A leucine on one helix of the ketosteroid isomerase-related protein from Chitinophaga sits amid the site addressed here, within reach of both helices of a 64-residue minibinder. All structures and binding outcomes are computational estimates, and none has been measured.

Target sequence, possibly a single domain: MSNVWKSIQDIYLALEQGNIGKIMTLIEEDTLFMLDKPLGGTYRGREGLLLLIGRFYQGGSRVSKHIVQMVSQDDRVMVSGCTEVLVNGEVIGEVPFADVWIVEDGRIVEVQLYCLDTALVSKCFL

Starting binder: MKILSVKATKEPKTGFVDYEFTYELDGEIKTTDLGGMTALVSNSPKLVKQVIRMLEDADEELNN

Co-folded model of the target and the binder:
């Protein structure tokens, strides 16, 4: 297992703690984050990720992801678990998620973000 | 608009890191959180990059 496996774990832990600056140190400048419409799109690099996270934080909401399964095969790391939506420190919703991390030459180049209950996640945007 | 500072603290109930940004807009000093700051800077790549550096520094200080 490469250092990428640990970096991915650290990213989820940092998000769970709200350590957004830590996440920025773990993300490459040109990594693509893809979130299916209608909720998202393509977000490039640290700047794109910050704006995506900021959308979830607007209105006092926060999002935390808890890993249940993490599997590596070939150039991919697949992570699934539970997304928690929080307001004022209280969990107001929980949805399953699946993220596919694509790795090339020891670098994270793309992350495909899937939410299994888009209706609940859409409430966090407005 | 000028972004003046950021402070990172742990919220007592949850342990979550909270960010408080201080900024100047139209001659007034104001504060906001991460969600508000990202909305304010979303159309300025220069300011977004500044926020990222400020967040990295703030988290580093919090962990020391």

That leucine is target Leu50. All substitutions are in the binder, and the starting sequence is the first lead.

## Design 1

Aspartate 18 to tryptophan replaces a salt bridge to target Arg62, and isoleucine 52 to phenylalanine alters a contact with target Met24, Arg46, Glu47 and Leu50. In predicted binding, this is a large step backward. Trp18 lies against target Arg62 and nearby residues, but Phe52 loses target Glu47 and Leu50, and binder Tyr19 loses its hydrogen bonds. The rings may be too bulky for the original fit.

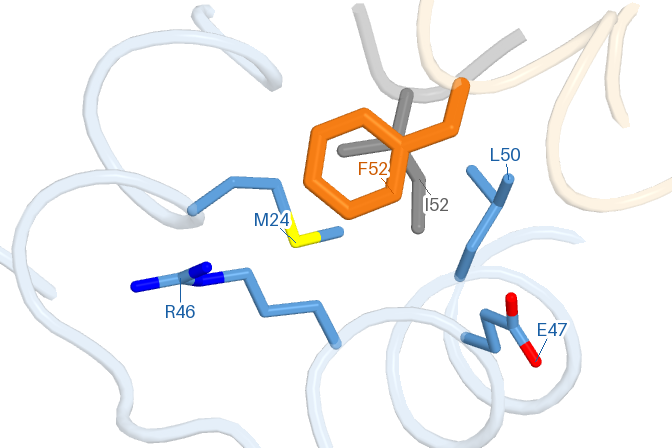
Isoleucine 52 to phenylalanine beside target Met24, Arg46, Glu47 and Leu50, with the old side chain gray, the new one orange and target residues blue. These views use one predicted model apiece and draw its polar contacts as dashes; the text follows the consensus of the predictions, so the two can differ.

## Design 2

Leucine 55 to methionine and aspartate 59 to glutamine change helix 2 residues touching target Leu50 and Gly21, respectively. The variant is predicted to bind about as well as the current lead, which stays. Met55 adds target Ile20 and Gln59 adds target Lys22, suggesting room for longer side chains but little reward.

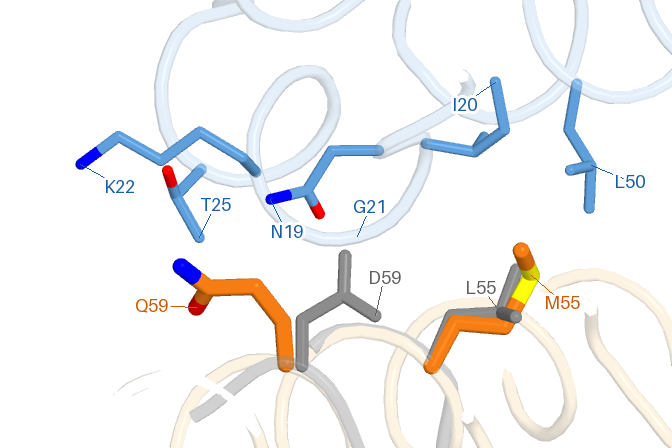
Leucine 55 to methionine and aspartate 59 to glutamine near target Ile20, Gly21, Lys22 and Leu50.

## Design 3

Threonine 38 to serine shortens a residue resting on target Leu50 and Gly54. Glutamate 56 to aspartate shortens one that meets target Met24 and Thr25 and pairs with target Arg46. The computed effect on binding is a large reduction. Both new residues only graze the target and the salt bridge disappears, probably for lack of reach.

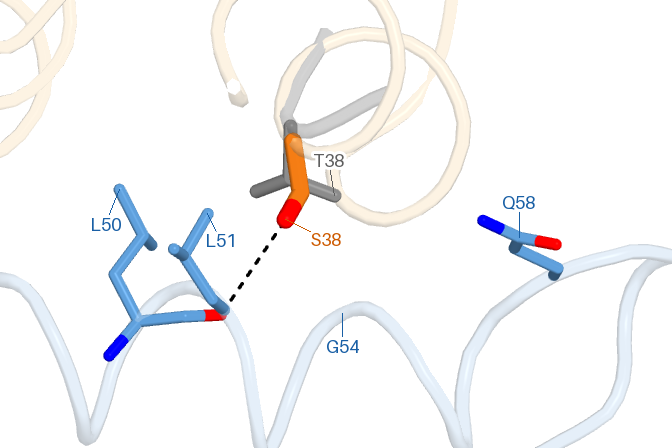
Threonine 38 to serine near target Leu50, Leu51 and Gly54.

## Design 4

Serine 42 to asparagine enlarges a residue brushing target Leu51, while valine 51 to alanine trims one against target Leu50. Modelled target engagement is reduced. Asn42 settles against target Leu51, but Ala51 scarcely reaches target Leu50, so lost hydrophobic cover may outweigh the gain.

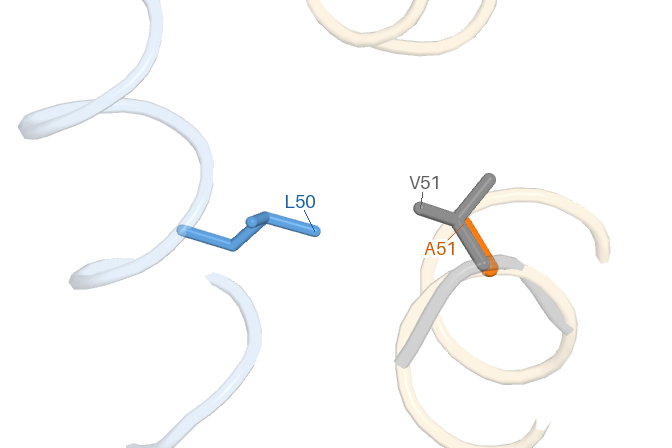
Valine 51 to alanine beside target Leu50.

## Design 5

Aspartate 18 to glutamate lengthens the partner of target Arg62. Glutamate 56 to isoleucine removes the charge facing target Met24, Thr25 and Arg46. In predicted binding, this is an improvement, and the design becomes the current lead. Glu18 keeps its salt bridge, while Ile56 gives up the one to target Arg46 and covers target Gly21, Met24 and Thr25. A nonpolar side chain plausibly suits the methionine, although neither substitution is isolated.

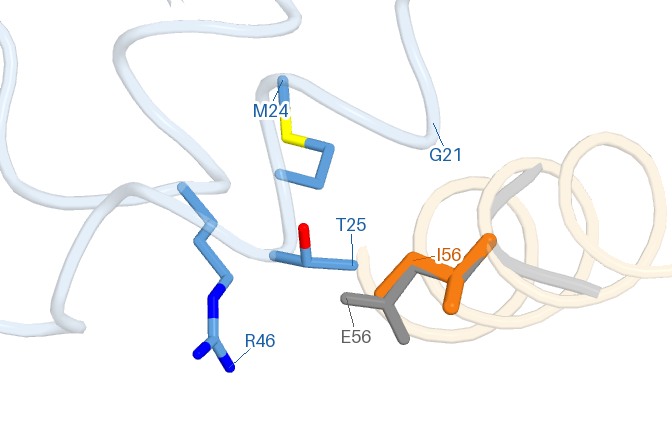
Glutamate 56 to isoleucine among target Gly21, Met24, Thr25 and Arg46.

## Design 6

Leucine 40 to alanine affects a helix 1 residue without steady target contact, and valine 48 to isoleucine enlarges one touching target Glu47. The variant is predicted to bind far worse than the current lead. The binder shifts, and Ile48 loses its hold on the target. Leu40 may support the binder's own fold, which interface contacts cannot show.

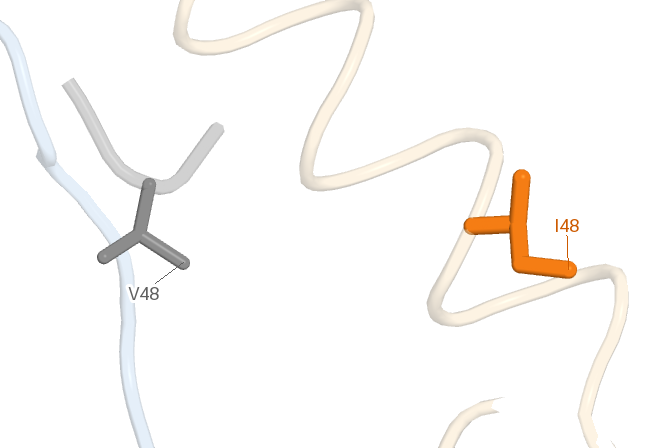
Valine 48 to isoleucine, with the old binder laid onto the new pose and no target residue near enough to draw.

## Design 7

Valine 48 to isoleucine, facing target Glu47, now accompanies methionine 37 to leucine, which has no steady target partner. The computed effect on binding is neutral, and the lead stands. Ile48 touches target Glu47 and Leu51, while Leu37 stays off the interface. This tolerance points toward Ala40 as the likelier problem in design 6.

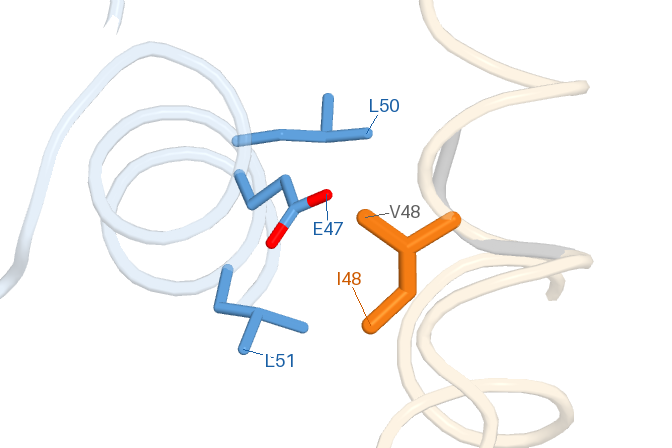
Valine 48 to isoleucine near target Glu47, Leu50 and Leu51.

## Design 8

Phenylalanine 16 to tyrosine changes a ring touching target Gln17, Arg62 and Leu86. Tyrosine 19 to valine removes one that meets target Ile20 and hydrogen bonds to the target backbone at Gly18, Ile20 and Gly21. Modelled engagement is sharply reduced. No reliable pose emerges, so the cause is uncertain, but valine lacks both the reach and the hydroxyl of tyrosine.

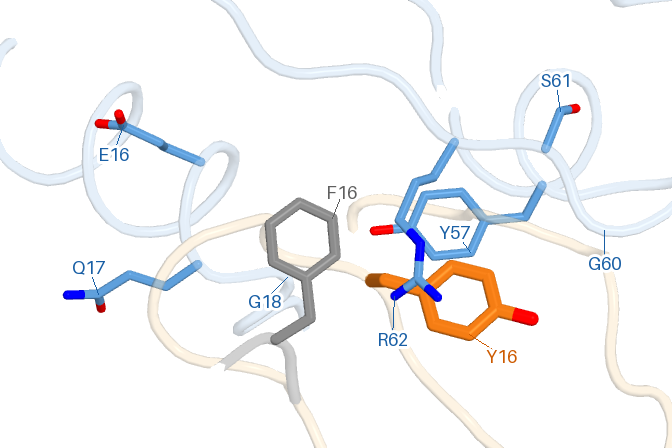
Phenylalanine 16 to tyrosine, laid onto the earlier pose, near target Gln17, Tyr57 and Arg62.

## Design 9

Glycine 15 to serine adds a side chain at the fringe of target Gln17, and threonine 38 to serine removes a methyl group near target Leu50 and Gly54. In predicted binding, this is a large step backward. The binder cannot be placed with confidence. Ser38 also features in design 3, which casts suspicion on it without isolating it.

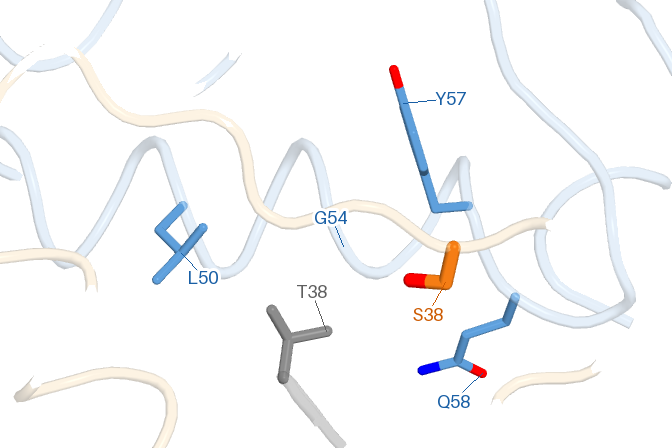
Threonine 38 to serine, laid onto the earlier pose, near target Leu50, Gly54 and Tyr57.

## Design 10

Tyrosine 19 to methionine replaces the hydrogen-bonding partner of target Gly18, Ile20 and Gly21. Lysine 49 to arginine changes the residue paired with target Glu47. The variant is predicted to bind worse than the current lead. Arg49 preserves the salt bridge, but Met19 only skims target Gly18, and binder Asp59 also loses hydrogen bonds to the target backbone. The missing tyrosine is the likelier cause.

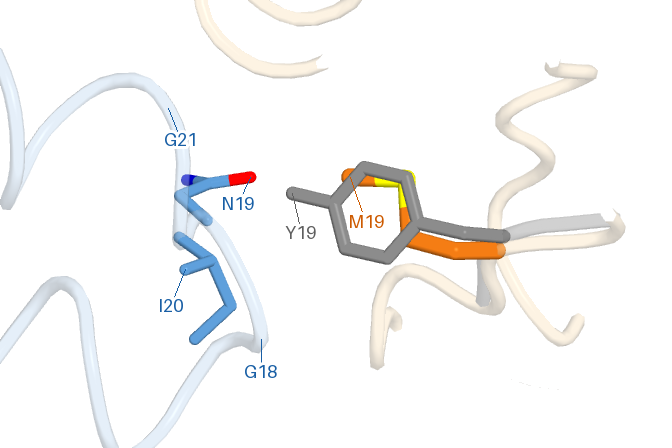
Tyrosine 19 to methionine beside target Gly18, Asn19, Ile20 and Gly21.

## Design 11

Threonine 38 to isoleucine and valine 48 to isoleucine enlarge residues facing target Leu50 and Gly54, and target Glu47, respectively. The computed effect on binding is neutral, leaving the lead unchanged. Both isoleucines reach target Leu51, but contacts with target Gly18 and Gly21 are lost elsewhere, perhaps offsetting the gain.

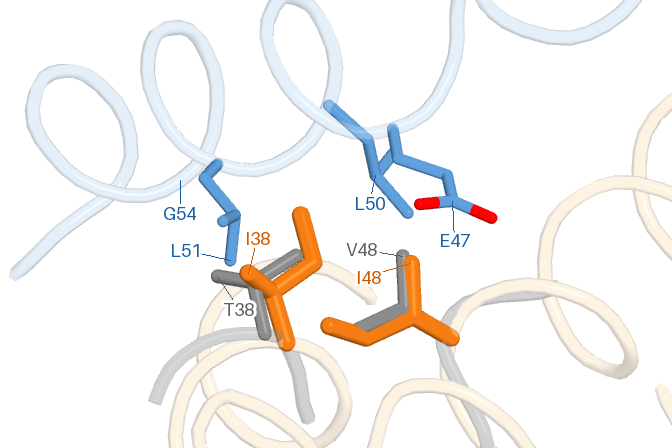
Threonine 38 to isoleucine and valine 48 to isoleucine near target Glu47, Leu50, Leu51 and Gly54.

## Design 12

Phenylalanine 21 to tryptophan and glutamate 28 to glutamine alter strand residues with no steady target contact. Modelled engagement is comparable to that of the current lead, which is retained. Neither replacement engages the target, consistent with the unchanged outcome.

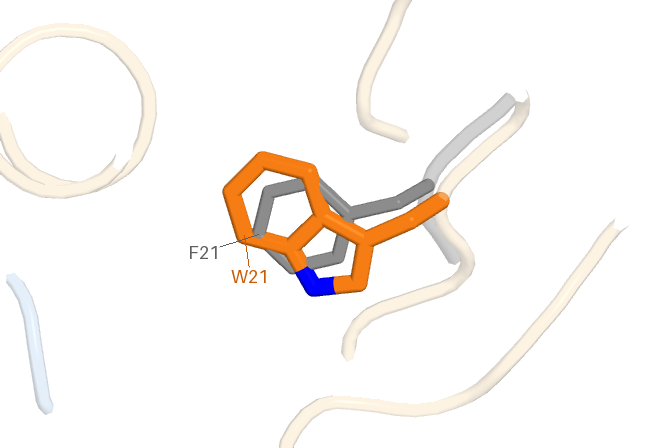
Phenylalanine 21 to tryptophan, with no target residue near enough to draw.

## Design 13

Glutamate 18 to aspartate shortens the partner of target Arg62, and leucine 34 to lysine puts a charge against target Ile20 and Tyr57. In predicted binding, this is a large step backward. The pose moves and Asp18 loses the salt bridge, while Lys34 keeps the leucine's partners and hydrogen bonds to the target Gly18 backbone. Because Asp18 forms that bridge in the starting design, lysine in a hydrophobic patch is the stronger suspect.

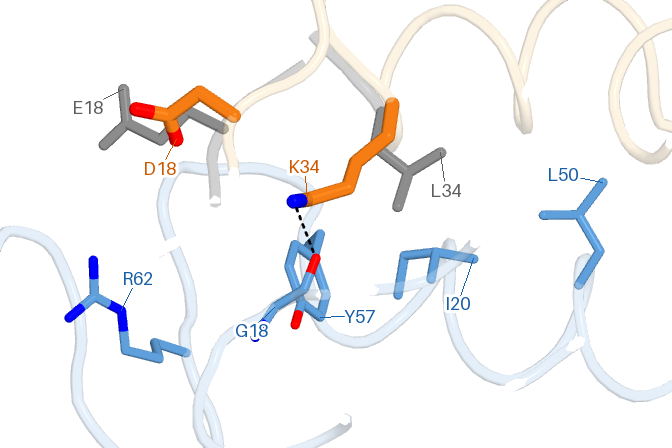
Glutamate 18 to aspartate and leucine 34 to lysine near target Gly18, Ile20, Tyr57 and Arg62.

## Design 14

Phenylalanine 16 to lysine removes the ring against target Gln17, Arg62 and Leu86. Threonine 38 to isoleucine changes the residue over target Leu50 and Gly54. The variant is predicted to bind better and becomes the current lead. Lys16 only brushes target Glu16 and Gln17, Ile38 adds target Leu51, and binder Asp59 gains a salt bridge to target Lys22. Isoleucine should suit the leucine patch, but it brings no net gain in design 11, so it cannot take sole credit.

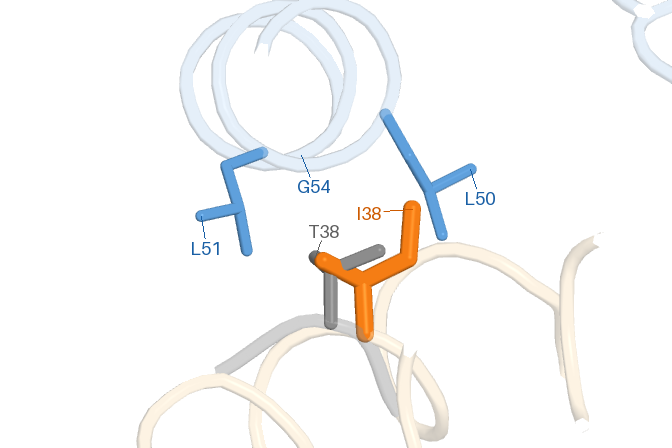
Threonine 38 to isoleucine against target Leu50, Leu51 and Gly54.

## Design 15

Leucine 34 to lysine changes the contact with target Ile20, while aspartate 59 to methionine removes the acid that touches target Gly21 and pairs with target Lys22. The computed effect on binding is a large reduction. No dependable pose is found. As in design 13, Lys34 may be poorly accommodated, and the lost acid could add to the cost.

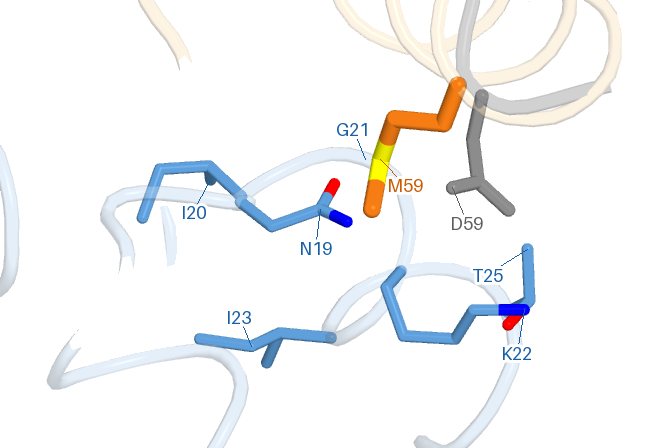
Aspartate 59 to methionine, laid onto the earlier pose, near target Asn19, Gly21 and Lys22.

## Design 16

Aspartate 59 to glutamate lengthens the partner of target Lys22, and asparagine 63 to serine shortens a residue grazing that lysine. Modelled engagement is comparable, so the current lead remains. Ser63 makes no steady contact. Glu59 still touches target Gly21 and Lys22 but trades the salt bridge for a hydrogen bond to target Asn19, apparently an even exchange.

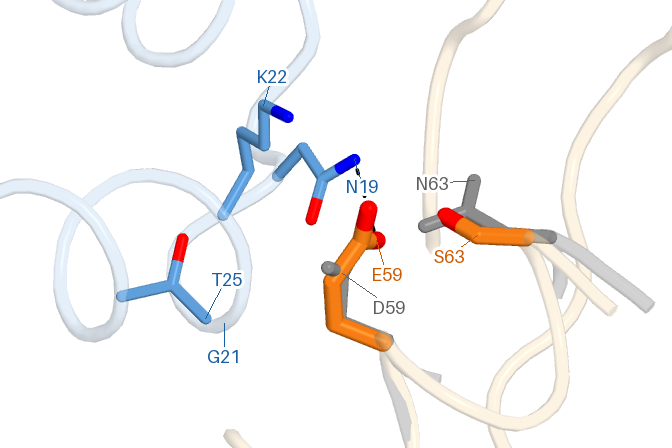
Aspartate 59 to glutamate and asparagine 63 to serine near target Asn19, Gly21 and Lys22.

## Design 17

Glycine 15 to proline and serine 42 to threonine alter residues in marginal contact with target Gln17 and Leu51, respectively. In predicted binding, this is a step backward. Both contacts stay marginal and do not explain the loss. Proline may strain the binder's strand.

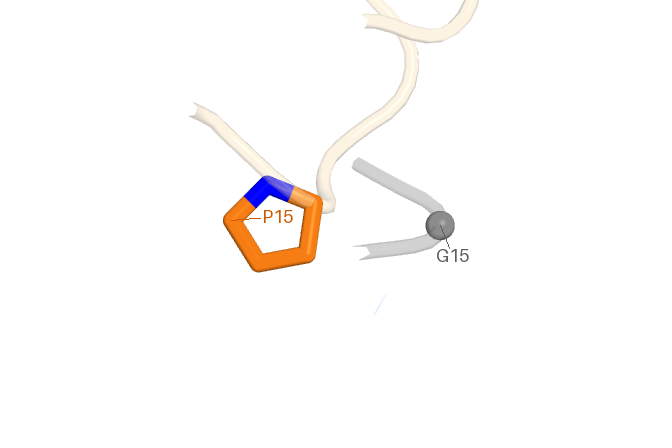
Glycine 15 to proline, with the old binder laid onto the new pose and no target residue near enough to draw.

## Design 18

Proline 45 to phenylalanine enlarges a residue skimming target Glu47, and isoleucine 56 to valine trims one against target Met24 and Thr25. The variant is predicted to bind about as well as the current lead and is not adopted. Phe45 leans on target Glu47 and Val56 keeps both partners, suggesting that a smaller branched side chain suffices there.

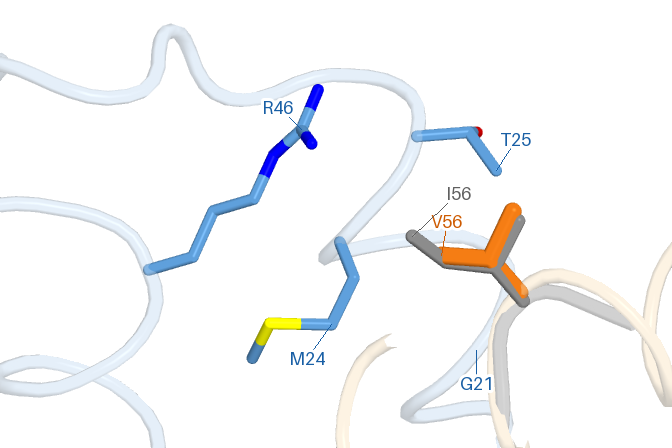
Isoleucine 56 to valine near target Gly21, Met24, Thr25 and Arg46.

## Design 19

Glycine 15 to lysine adds a long side chain at the edge of target Gln17, and aspartate 59 to glutamate again extends the partner of target Lys22. The computed effect on binding is neutral, and the lead holds. Lys15 rests against target Gln17, while Glu59 repeats the exchange seen in design 16. Glycine therefore seems dispensable at position 15.

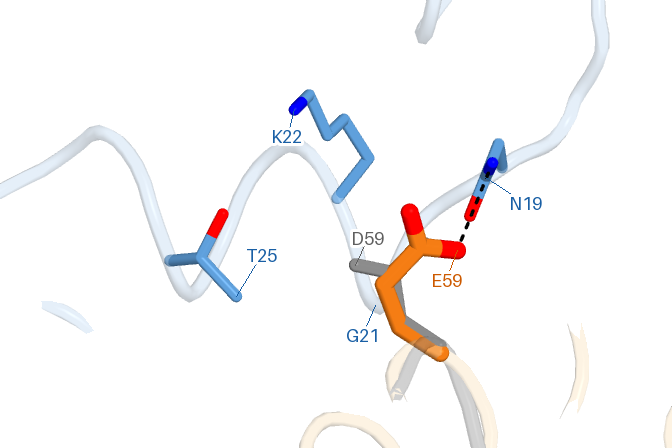
Aspartate 59 to glutamate near target Asn19, Gly21, Lys22 and Thr25.

## What the predictions favor

Design 14 is the best overall, with a confidently modelled interface and far better predicted binding than the start. It carries Lys16, Glu18, Ile38 and Ile56.

Final binder: MKILSVKATKEPKTGKVEYEFTYELDGEIKTTDLGGMIALVSNSPKLVKQVIRMLIDADEELNN

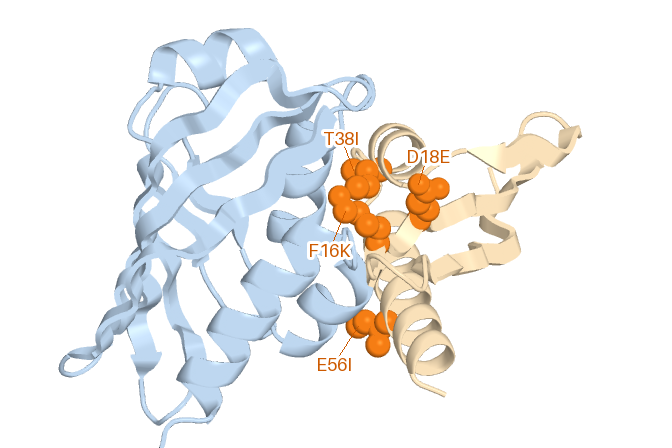
The final complex, with the target pale blue, the binder pale orange and side chains that differ from the start as orange spheres.

Because substitutions come in pairs, preferences at single positions are inferences. The predictions favor hydrophobic cover of the target's helices: binder Ile38, Val51 and Ile52 around target Leu50, Leu34 against target Ile20, and isoleucine or valine at position 56 against target Met24 and Thr25.

Polar contacts frame this patch. Binder Val17 pairs backbone to backbone with target Gln17, and binder Tyr19 hydrogen bonds to the target backbone at Ile20 and Gly21. Binder Lys49 pairs with target Glu47, beside binder Val48. Binder Asp59 pairs with target Lys22, although glutamate appears to serve equally well. Binder Glu18's bridge to target Arg62 is not among the final steady contacts.

The predictions disfavor designs that replace Tyr19, put lysine at 34, shrink positions 38, 40 or 51, shorten 56 to aspartate, place large rings at 18 and 52, or introduce proline at 15.